The target is orotate phosphoribosyltransferase from Bacteriovoracales, possibly a single domain of it.

Target sequence: MSIANEVAKILLEIGCVQVKPKDPFTYASGLKGPIYCDNRKVLSHVKERNIIIDAFVKLIQEKNLEFDQLAGLATAGIPHAAFIASKLDLPMIYIRDKAKGHGKGNQVEGDFIPGQKVLLIEDLVNQGSSLEKAVQGAVDAGLNVVGCLSIVDYEMAKSRDILKKLNLDLFSLTNFSHLADTACVLGKIGKDEVELLRAWQKDPAGWHESL

Starting minibinder sequence: QSEEQEEENRRFMEIFPEILAELIKEAKRSSGKARRKILEQIGKAIENFEEFLAEVLRRARKQ

Backbone model:
């Protein structure tokens, strides 16, 4: 089984990812959607967490990524960055969701020097707005962002535009396509419900009104 | 898209046998309500795989 399929299975089985296309979630925005992702549950599942951390390590090695420090994106990316850093005996920093106080360069926590290369660790890339802010925070601190790893990538058109604008490579352990298909293979949703998930991915804002 | 559909087909074929085996193993280890839920899940997984195969055959005939 590929890493993407194995991680997708894990996230669905432990309940990090829940899919309900016919009984959708209501998001904080007021919009309705068929999928909810809370990968914070991974932290409490030691066996599954170790598999995910080993998958990150393998991805780093396979892509031959070169960097000076790991950078965990607040808040959910920080623990995973710490576990990877501990496993690889690497230094780490983390990037807050908001700058502390006034001015540039105060969003990054840890001991670093300008010009260092950092590899970002994130939980989920949805629309890419939080990733864009984190990259800007790192750049404002004088850091050189060489890429981002995430557990999940929703493969959203808006995030693709943001990644292209930032000239940033994103490598994910799994993605929306693998999650949707695996949920169907697991018997959690029907084949028709996979189509509802794909429709949401293409137009999240208009999805419920078009039903 | 044909390329997107081919990736879906490959994922289904790759993971279904292993998932089915794991669900059967979990059903054997459980009882009561938990077992009934897993057996229902197995049934849905088999039905979904049958629908997947039917679609594969349908598309192959469309040339």
């Amino acid at each position: 089984m590929s890493i993407a399929n194995e991680v997708a299975k894990i996230l669905l089985e432990i309940g990090c990812v829940q899919v309900k296309p016919k009984d959708p979630f209501t998001y904080a925005s007021g919009l309705k959607g068929p999928i909810y992702c809370d990968n914070r549950k991974v932290l409490s599942h030691v066996k599954e967490r170790n598999i995910i951390i080993d998958a990150f390590v393998k991805l780093i090695q396979e892509k031959n990524l070169e960097f000076d420090q790991l950078a965990g994106l607040a808040t959910a990316g920080i623990p995973h960055a710490a576990f990877i850093a501990s496993k690889l005996d690497l230094p780490m920093i983390y990037i807050r969701d908001k700058a502390k106080g006034h001015g540039k360069g105060n969003q990054v926590e840890g001991d670093f020097i300008p010009g260092q290369k950092v590899l970002l660790i994130e939980d989920l890339v949805n629309q890419g707005s939080s990733l864009e802010k984190a990259v800007q925070g790192a750049v404002d601190a004088g850091l050189n962002v060489v890429g981002c790893l995430s557990i999940v990538d929703y493969e959203m058109a808006k995030s693709r535009d943001i990644l292209k604008k930032l000239n940033l490579d994103l490598f994910s352990l799994t993605n929306f396509s693998h999650l949707a298909d695996t949920a169907c293979v697991l018997g959690k949703i029907g084949k028709d419900e996979v189509e509802l998930l794909r429709a949401w991915q293409k137009d999240p804002a208009g999805w419920h009104e078009s039903l | 898209q044909s390329e997107e559909q081919e990736e879906e087909n490959r994922r289904f074929m790759e993971i279904f046998p292993e998932i089915l085996a794991e669900l059967i193993k979990e059903a054997k280890r459980s009882s009561g309500k938990a077992r009934r839920k897993i057996l229902e899940q197995i049934g849905k997984a088999i039905e979904n795989f049958e629908e997947f195969l039917a679609e594969v055959l349908r598309r192959a005939r469309k040339q």

All structures and binding effects here are model predictions, so experiments might show something different.

The first trial paired I15L with A45D. The binder's Ile15 had rested against the target's Asn5, Thr182 and Val185, while its Ala45 grazed Val185, Leu186 and Gly187. The swaps greatly weakened predicted binding relative to the starting design, which remained the reference, the design to beat. The variant could not be placed reliably. A differently branched side chain or a charge beside nonpolar residues could each have been responsible.

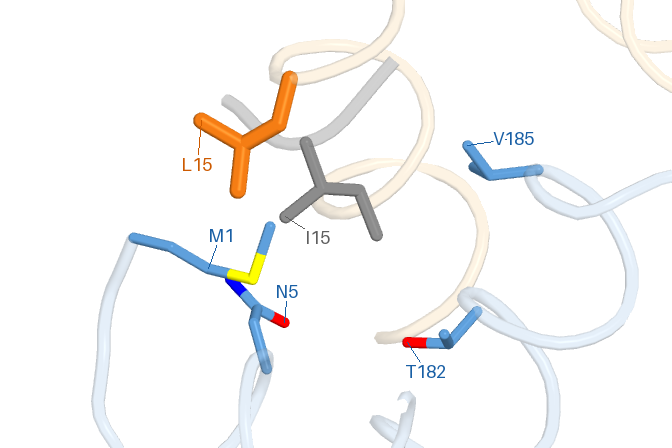
I15L superimposed on the reference pose near target Met1, Asn5, Thr182 and Val185, with the old side chain gray, the new one orange and target residues blue. Each close-up shows one of several predicted models, with close polar atoms joined by dashes; the text goes by what most predictions agree on, which may be fewer bonds.

Trial 2, A60L, changed a second-helix alanine with no lasting target contact. The predicted binding verdict was neutral, and the reference stayed. Leucine made no lasting contact either, so its extra bulk probably had nothing to act on.

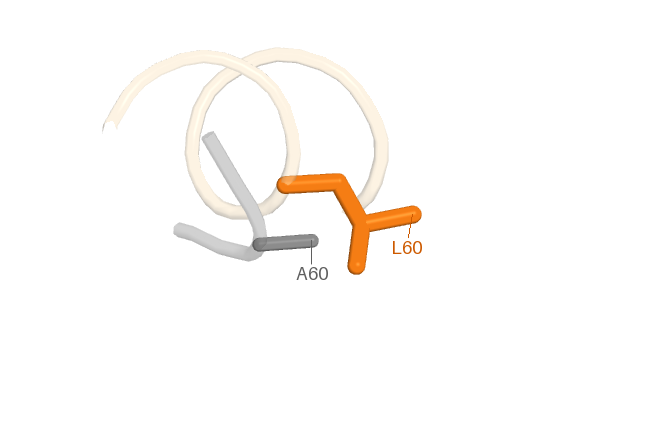
A60L, with no target residue close enough to draw.

Trial 3 was R11K. The binder's Arg11 had lain against the target's His178 and formed a salt bridge with Asp181. Predicted affinity was maintained, and the swap was not kept. Lysine preserved both interactions, suggesting that either long, positive side chain could serve.

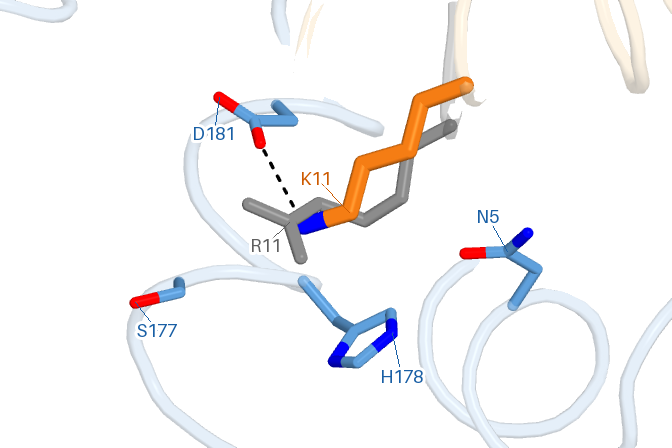
R11K with target Asn5, Ser177, His178 and Asp181.

Trial 4, F12L, replaced a first-helix phenylalanine that covered the target's Cys184 and Val185. It yielded a looser predicted binder than the reference, with no dependable pose. Leucine is also hydrophobic, but it may have lacked the ring's breadth.

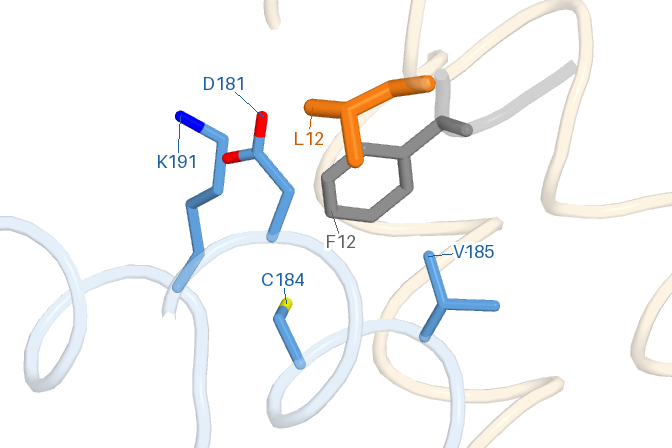
F12L with target Asp181, Cys184, Val185 and Lys191.

Trial 5 made I15V, shortening the isoleucine that met the target's Asn5, Thr182 and Val185. By the model's reckoning, this was a far stronger binder, and it became the reference. Valine contacted Asn5, Asp181 and Thr182. Elsewhere, the binder's Glu4 gained a salt bridge with the target's Lys202, while its Glu14 lost hydrogen bonds to Ser2 and Asn5. Removing one carbon plausibly let the first helix settle differently.

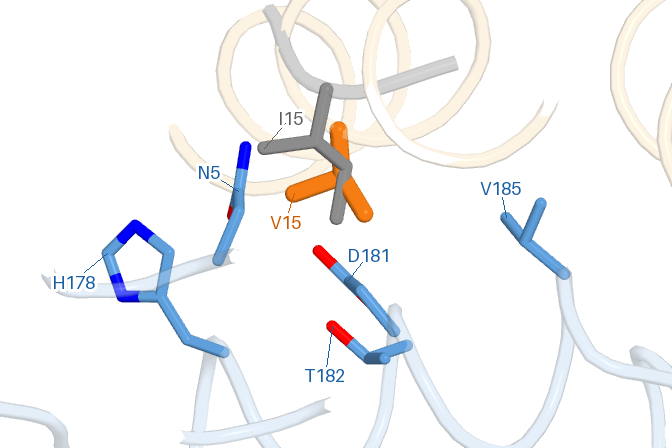
I15V with target Asn5, His178, Asp181, Thr182 and Val185, the earlier binder superimposed on the variant's pose.

Trial 6 was I19L. The binder's Ile19 had nestled among the target's Lys9, Thr182, Val185 and Leu186. The swap sharply weakened predicted binding and was dropped. Leucine no longer reached Leu186, and the binder's Val15 and Phe12 lost touch with Thr182 and Lys191, respectively. Leucine and isoleucine are isomers, so the branch position probably mattered.

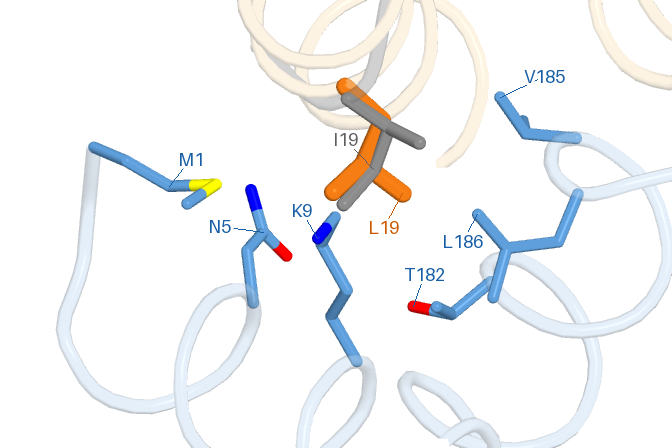
I19L with target Met1, Asn5, Lys9, Thr182, Val185 and Leu186.

Trial 7 combined V15T and E18V. The binder's Val15 had touched the target's Asn5, Asp181 and Thr182, while its Glu18 lay against Met1 and hydrogen-bonded to Ser2 and Asn5. The predicted verdict was strongly unfavorable, so the reference stood. Threonine retained only Asp181, and the new valine only Met1. Added polarity at 15, lost hydrogen bonds at 18, or both could explain it.

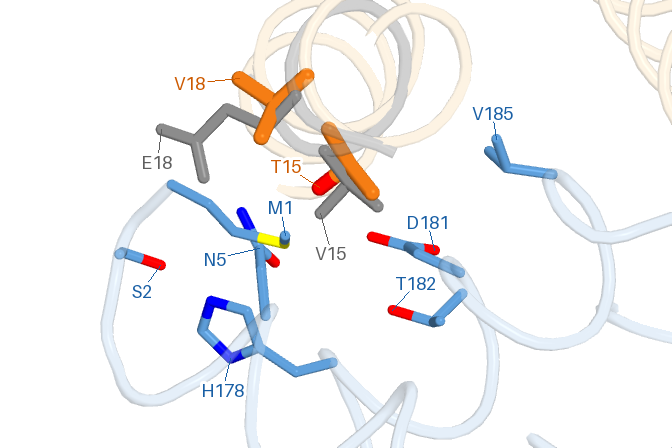
V15T and E18V with target Met1, Ser2, Asn5, His178, Asp181, Thr182 and Val185.

Trial 8, A45G, removed a second-helix methyl group that pressed on the target's Val185. Predicted affinity increased, and the variant became the reference. Glycine only skimmed Cys184, Val185 and Gly187, so no added packing explained the gain. Although glycine usually destabilizes helices, it may have allowed a closer approach here.

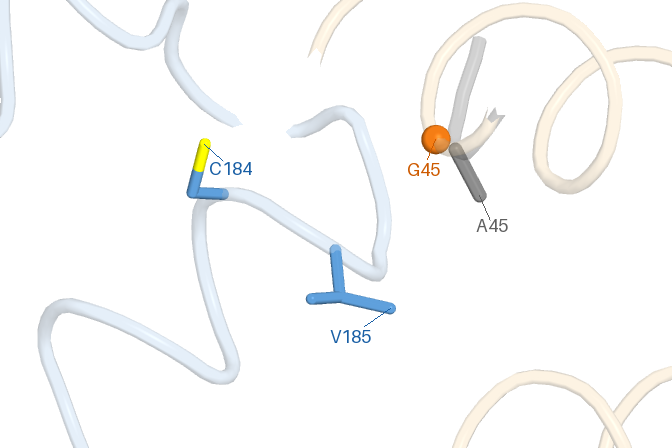
A45G with target Cys184 and Val185.

Trial 9 was K44A, at a binder lysine that leaned on the target's loop residue Gly187. It produced a looser predicted binder and was discarded. Alanine scarcely reached Gly187, and the binder's Gln41 lost its hydrogen bond to the backbone of the target's Leu186. The long lysine may have steadied this edge of the interface.

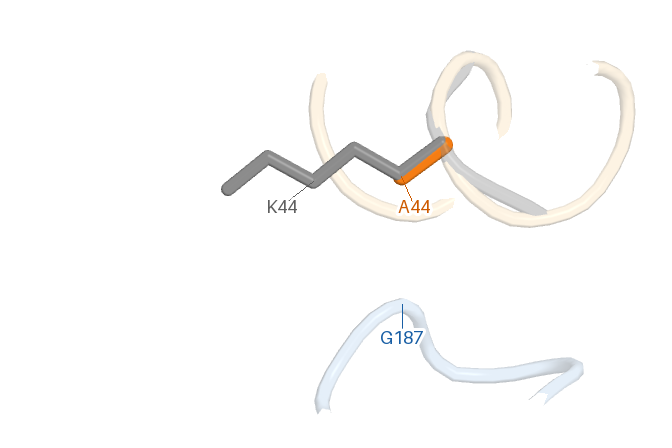
K44A with target Gly187.

Trial 10 paired L20I with E51D. The binder's Leu20 had only brushed the target's Val185, while its Glu51 lay against Lys191, near the similarly charged Asp192. The model rated the variant a stronger binder, and both swaps entered the reference. Isoleucine settled against Val185, and the shorter aspartate largely withdrew from Lys191 and no longer neighbored Asp192. Better packing or reduced repulsion might have helped, but neither swap was tested alone.

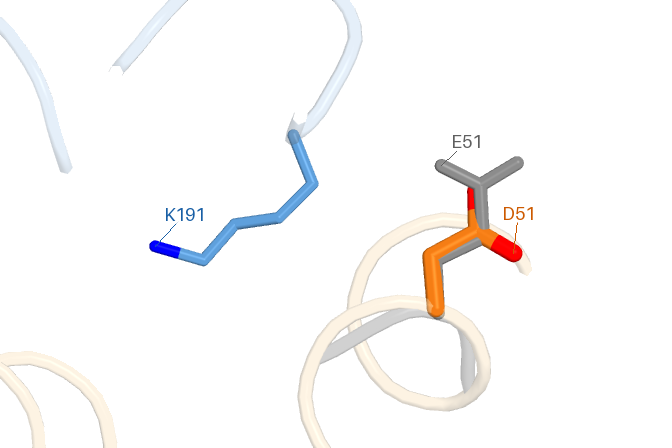
E51D with target Lys191.

Trial 11, F16I, replaced another binder ring that sat on the target's Val185. The swap greatly weakened predicted binding and was dropped. No reliable pose emerged, though isoleucine may simply have been too short to cover the same surface.

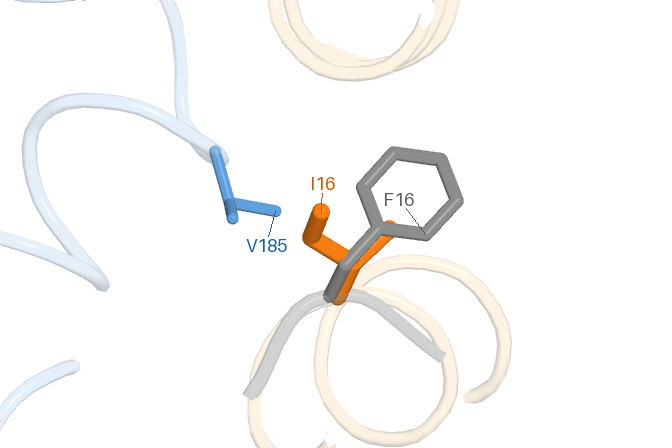
F16I with target Val185.

Trial 12 repeated I19L on the updated reference, where Ile19 still touched the target's Lys9, Thr182, Val185 and Leu186. The predicted verdict was unfavorable, though less severe than before, and isoleucine stayed. Leucine again missed Leu186, and the binder's Val15 again lost Thr182. The same losses in a different background supported the argument from shape.

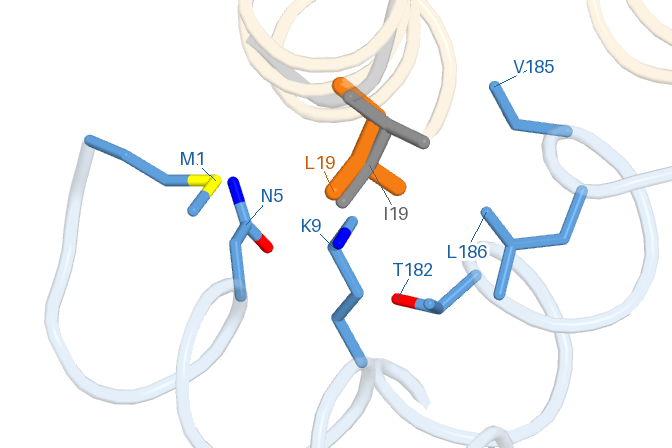
I19L with target Met1, Asn5, Lys9, Thr182, Val185 and Leu186.

Trial 13, R58E, reversed the charge of a binder residue with no persistent target contact. Predicted affinity held about level, leaving the reference unchanged. Glutamate also stayed clear of the target. The binder's Asp51 gained contact with the target's Lys191 and its Glu55 formed a salt bridge there, apparently without net benefit.

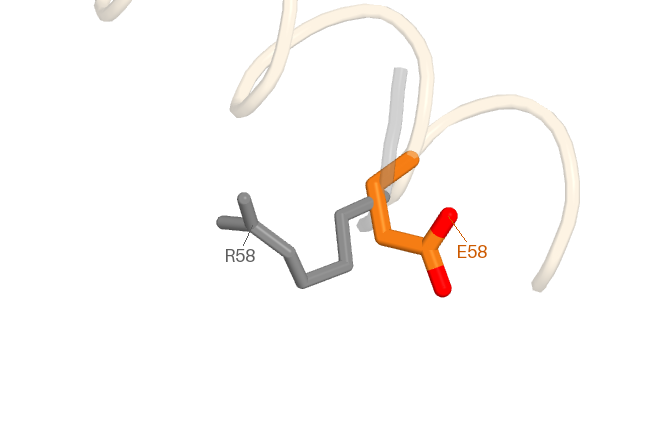
R58E, with no target residue close enough to draw.

Trial 14 made I20M, at the binder isoleucine now resting on the target's Val185. It yielded a far looser predicted binder, which was set aside. The model found no trustworthy pose. Methionine, flexible and unbranched, may have fitted this spot less well than isoleucine or leucine.

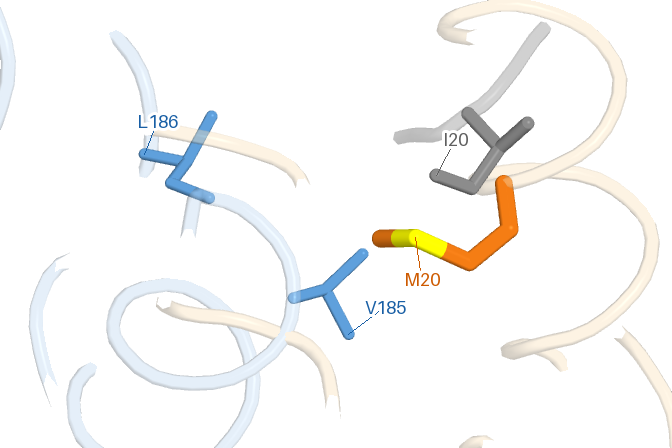
I20M superimposed on the reference pose near target Val185 and Leu186.

Trial 15 was E8R. The binder's Glu8 had lain along the target's Arg198. In the model, the variant bound much more weakly than the reference and was not kept. Arginine formed a salt bridge with the target's Glu195 but brought positive charge close to Arg198 and Lys202. That repulsion probably outweighed the new pairing.

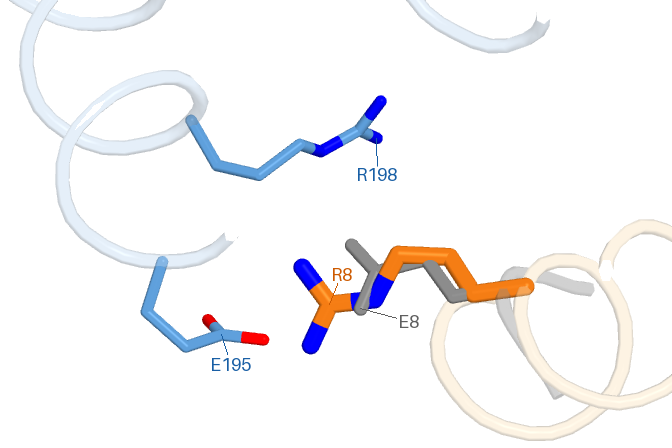
E8R with target Glu195 and Arg198.

Trial 16, M13T, changed a first-helix methionine that made no consistent target contact. The swap sharply weakened predicted binding, and methionine stayed. Threonine made none either, so the contacts did not explain the result. Its lower helix propensity may have disturbed the binder's own fold.

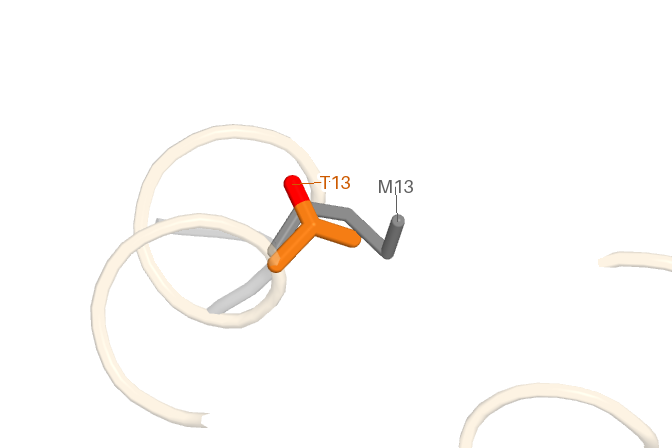
M13T, with no target residue close enough to draw.

Trial 17 was F12K, at the binder ring that by then spanned the target's Asp181, Cys184 and Val185. The predicted verdict was strongly unfavorable, and the reference held. Lysine formed a salt bridge with Asp181 but gave up Cys184 and Val185, and the binder's Asn48 lost its hydrogen bond to the backbone of the target's Ile189. As with leucine, the missing aromatic surface was the likely cost.

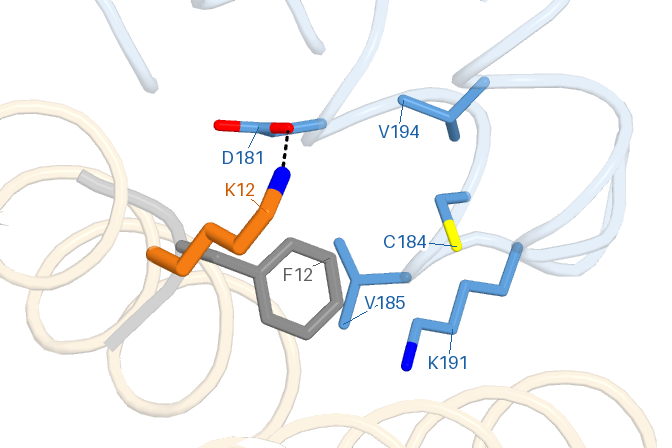
F12K with target Asp181, Cys184, Val185, Lys191 and Val194.

The best design overall was the reference from trial 10, carrying I15V, L20I, A45G and E51D. It was predicted to bind far better than the starting design, with a confidently modelled interface.

Final sequence: QSEEQEEENRRFMEVFPEIIAELIKEAKRSSGKARRKILEQIGKGIENFEDFLAEVLRRARKQ

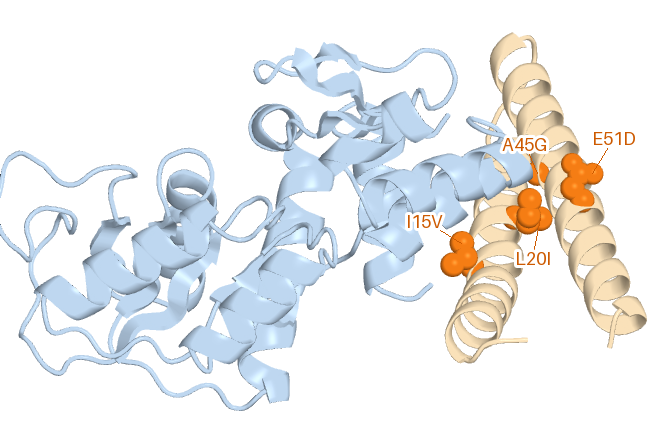
The final complex, with the target pale blue, the binder pale orange and side chains that differ from the start as orange spheres.

On this target, the predictions favor a closely shaped hydrophobic face against Thr182, Cys184, Val185 and Leu186. The binder's first helix supplied it through phenylalanines at 12 and 16, valine at 15 and isoleucine at 19. Isoleucine at 20 joined them, though its benefit was never separated from that of Asp51.

Around that core, the predictions favor arginine or lysine at binder position 11 for the target's Asp181, and glutamates at 4 and 8 facing Lys202 and Arg198. The binder's Glu18 hydrogen-bonded to the target's Ser2 and Asn5. On the second helix, the preference is for glycine at 45 and a long side chain such as lysine at 44, with Gln41 and Asn48 hydrogen-bonding to the target's backbone.

The predictions argue against replacing the rings, using leucine at 19 or methionine at 20, and placing positive charge at 8. New salt bridges did not make up for lost packing or nearby like charges. Away from the target, binder positions 58 and 60 tolerated their swaps, but Met13 appeared worth keeping.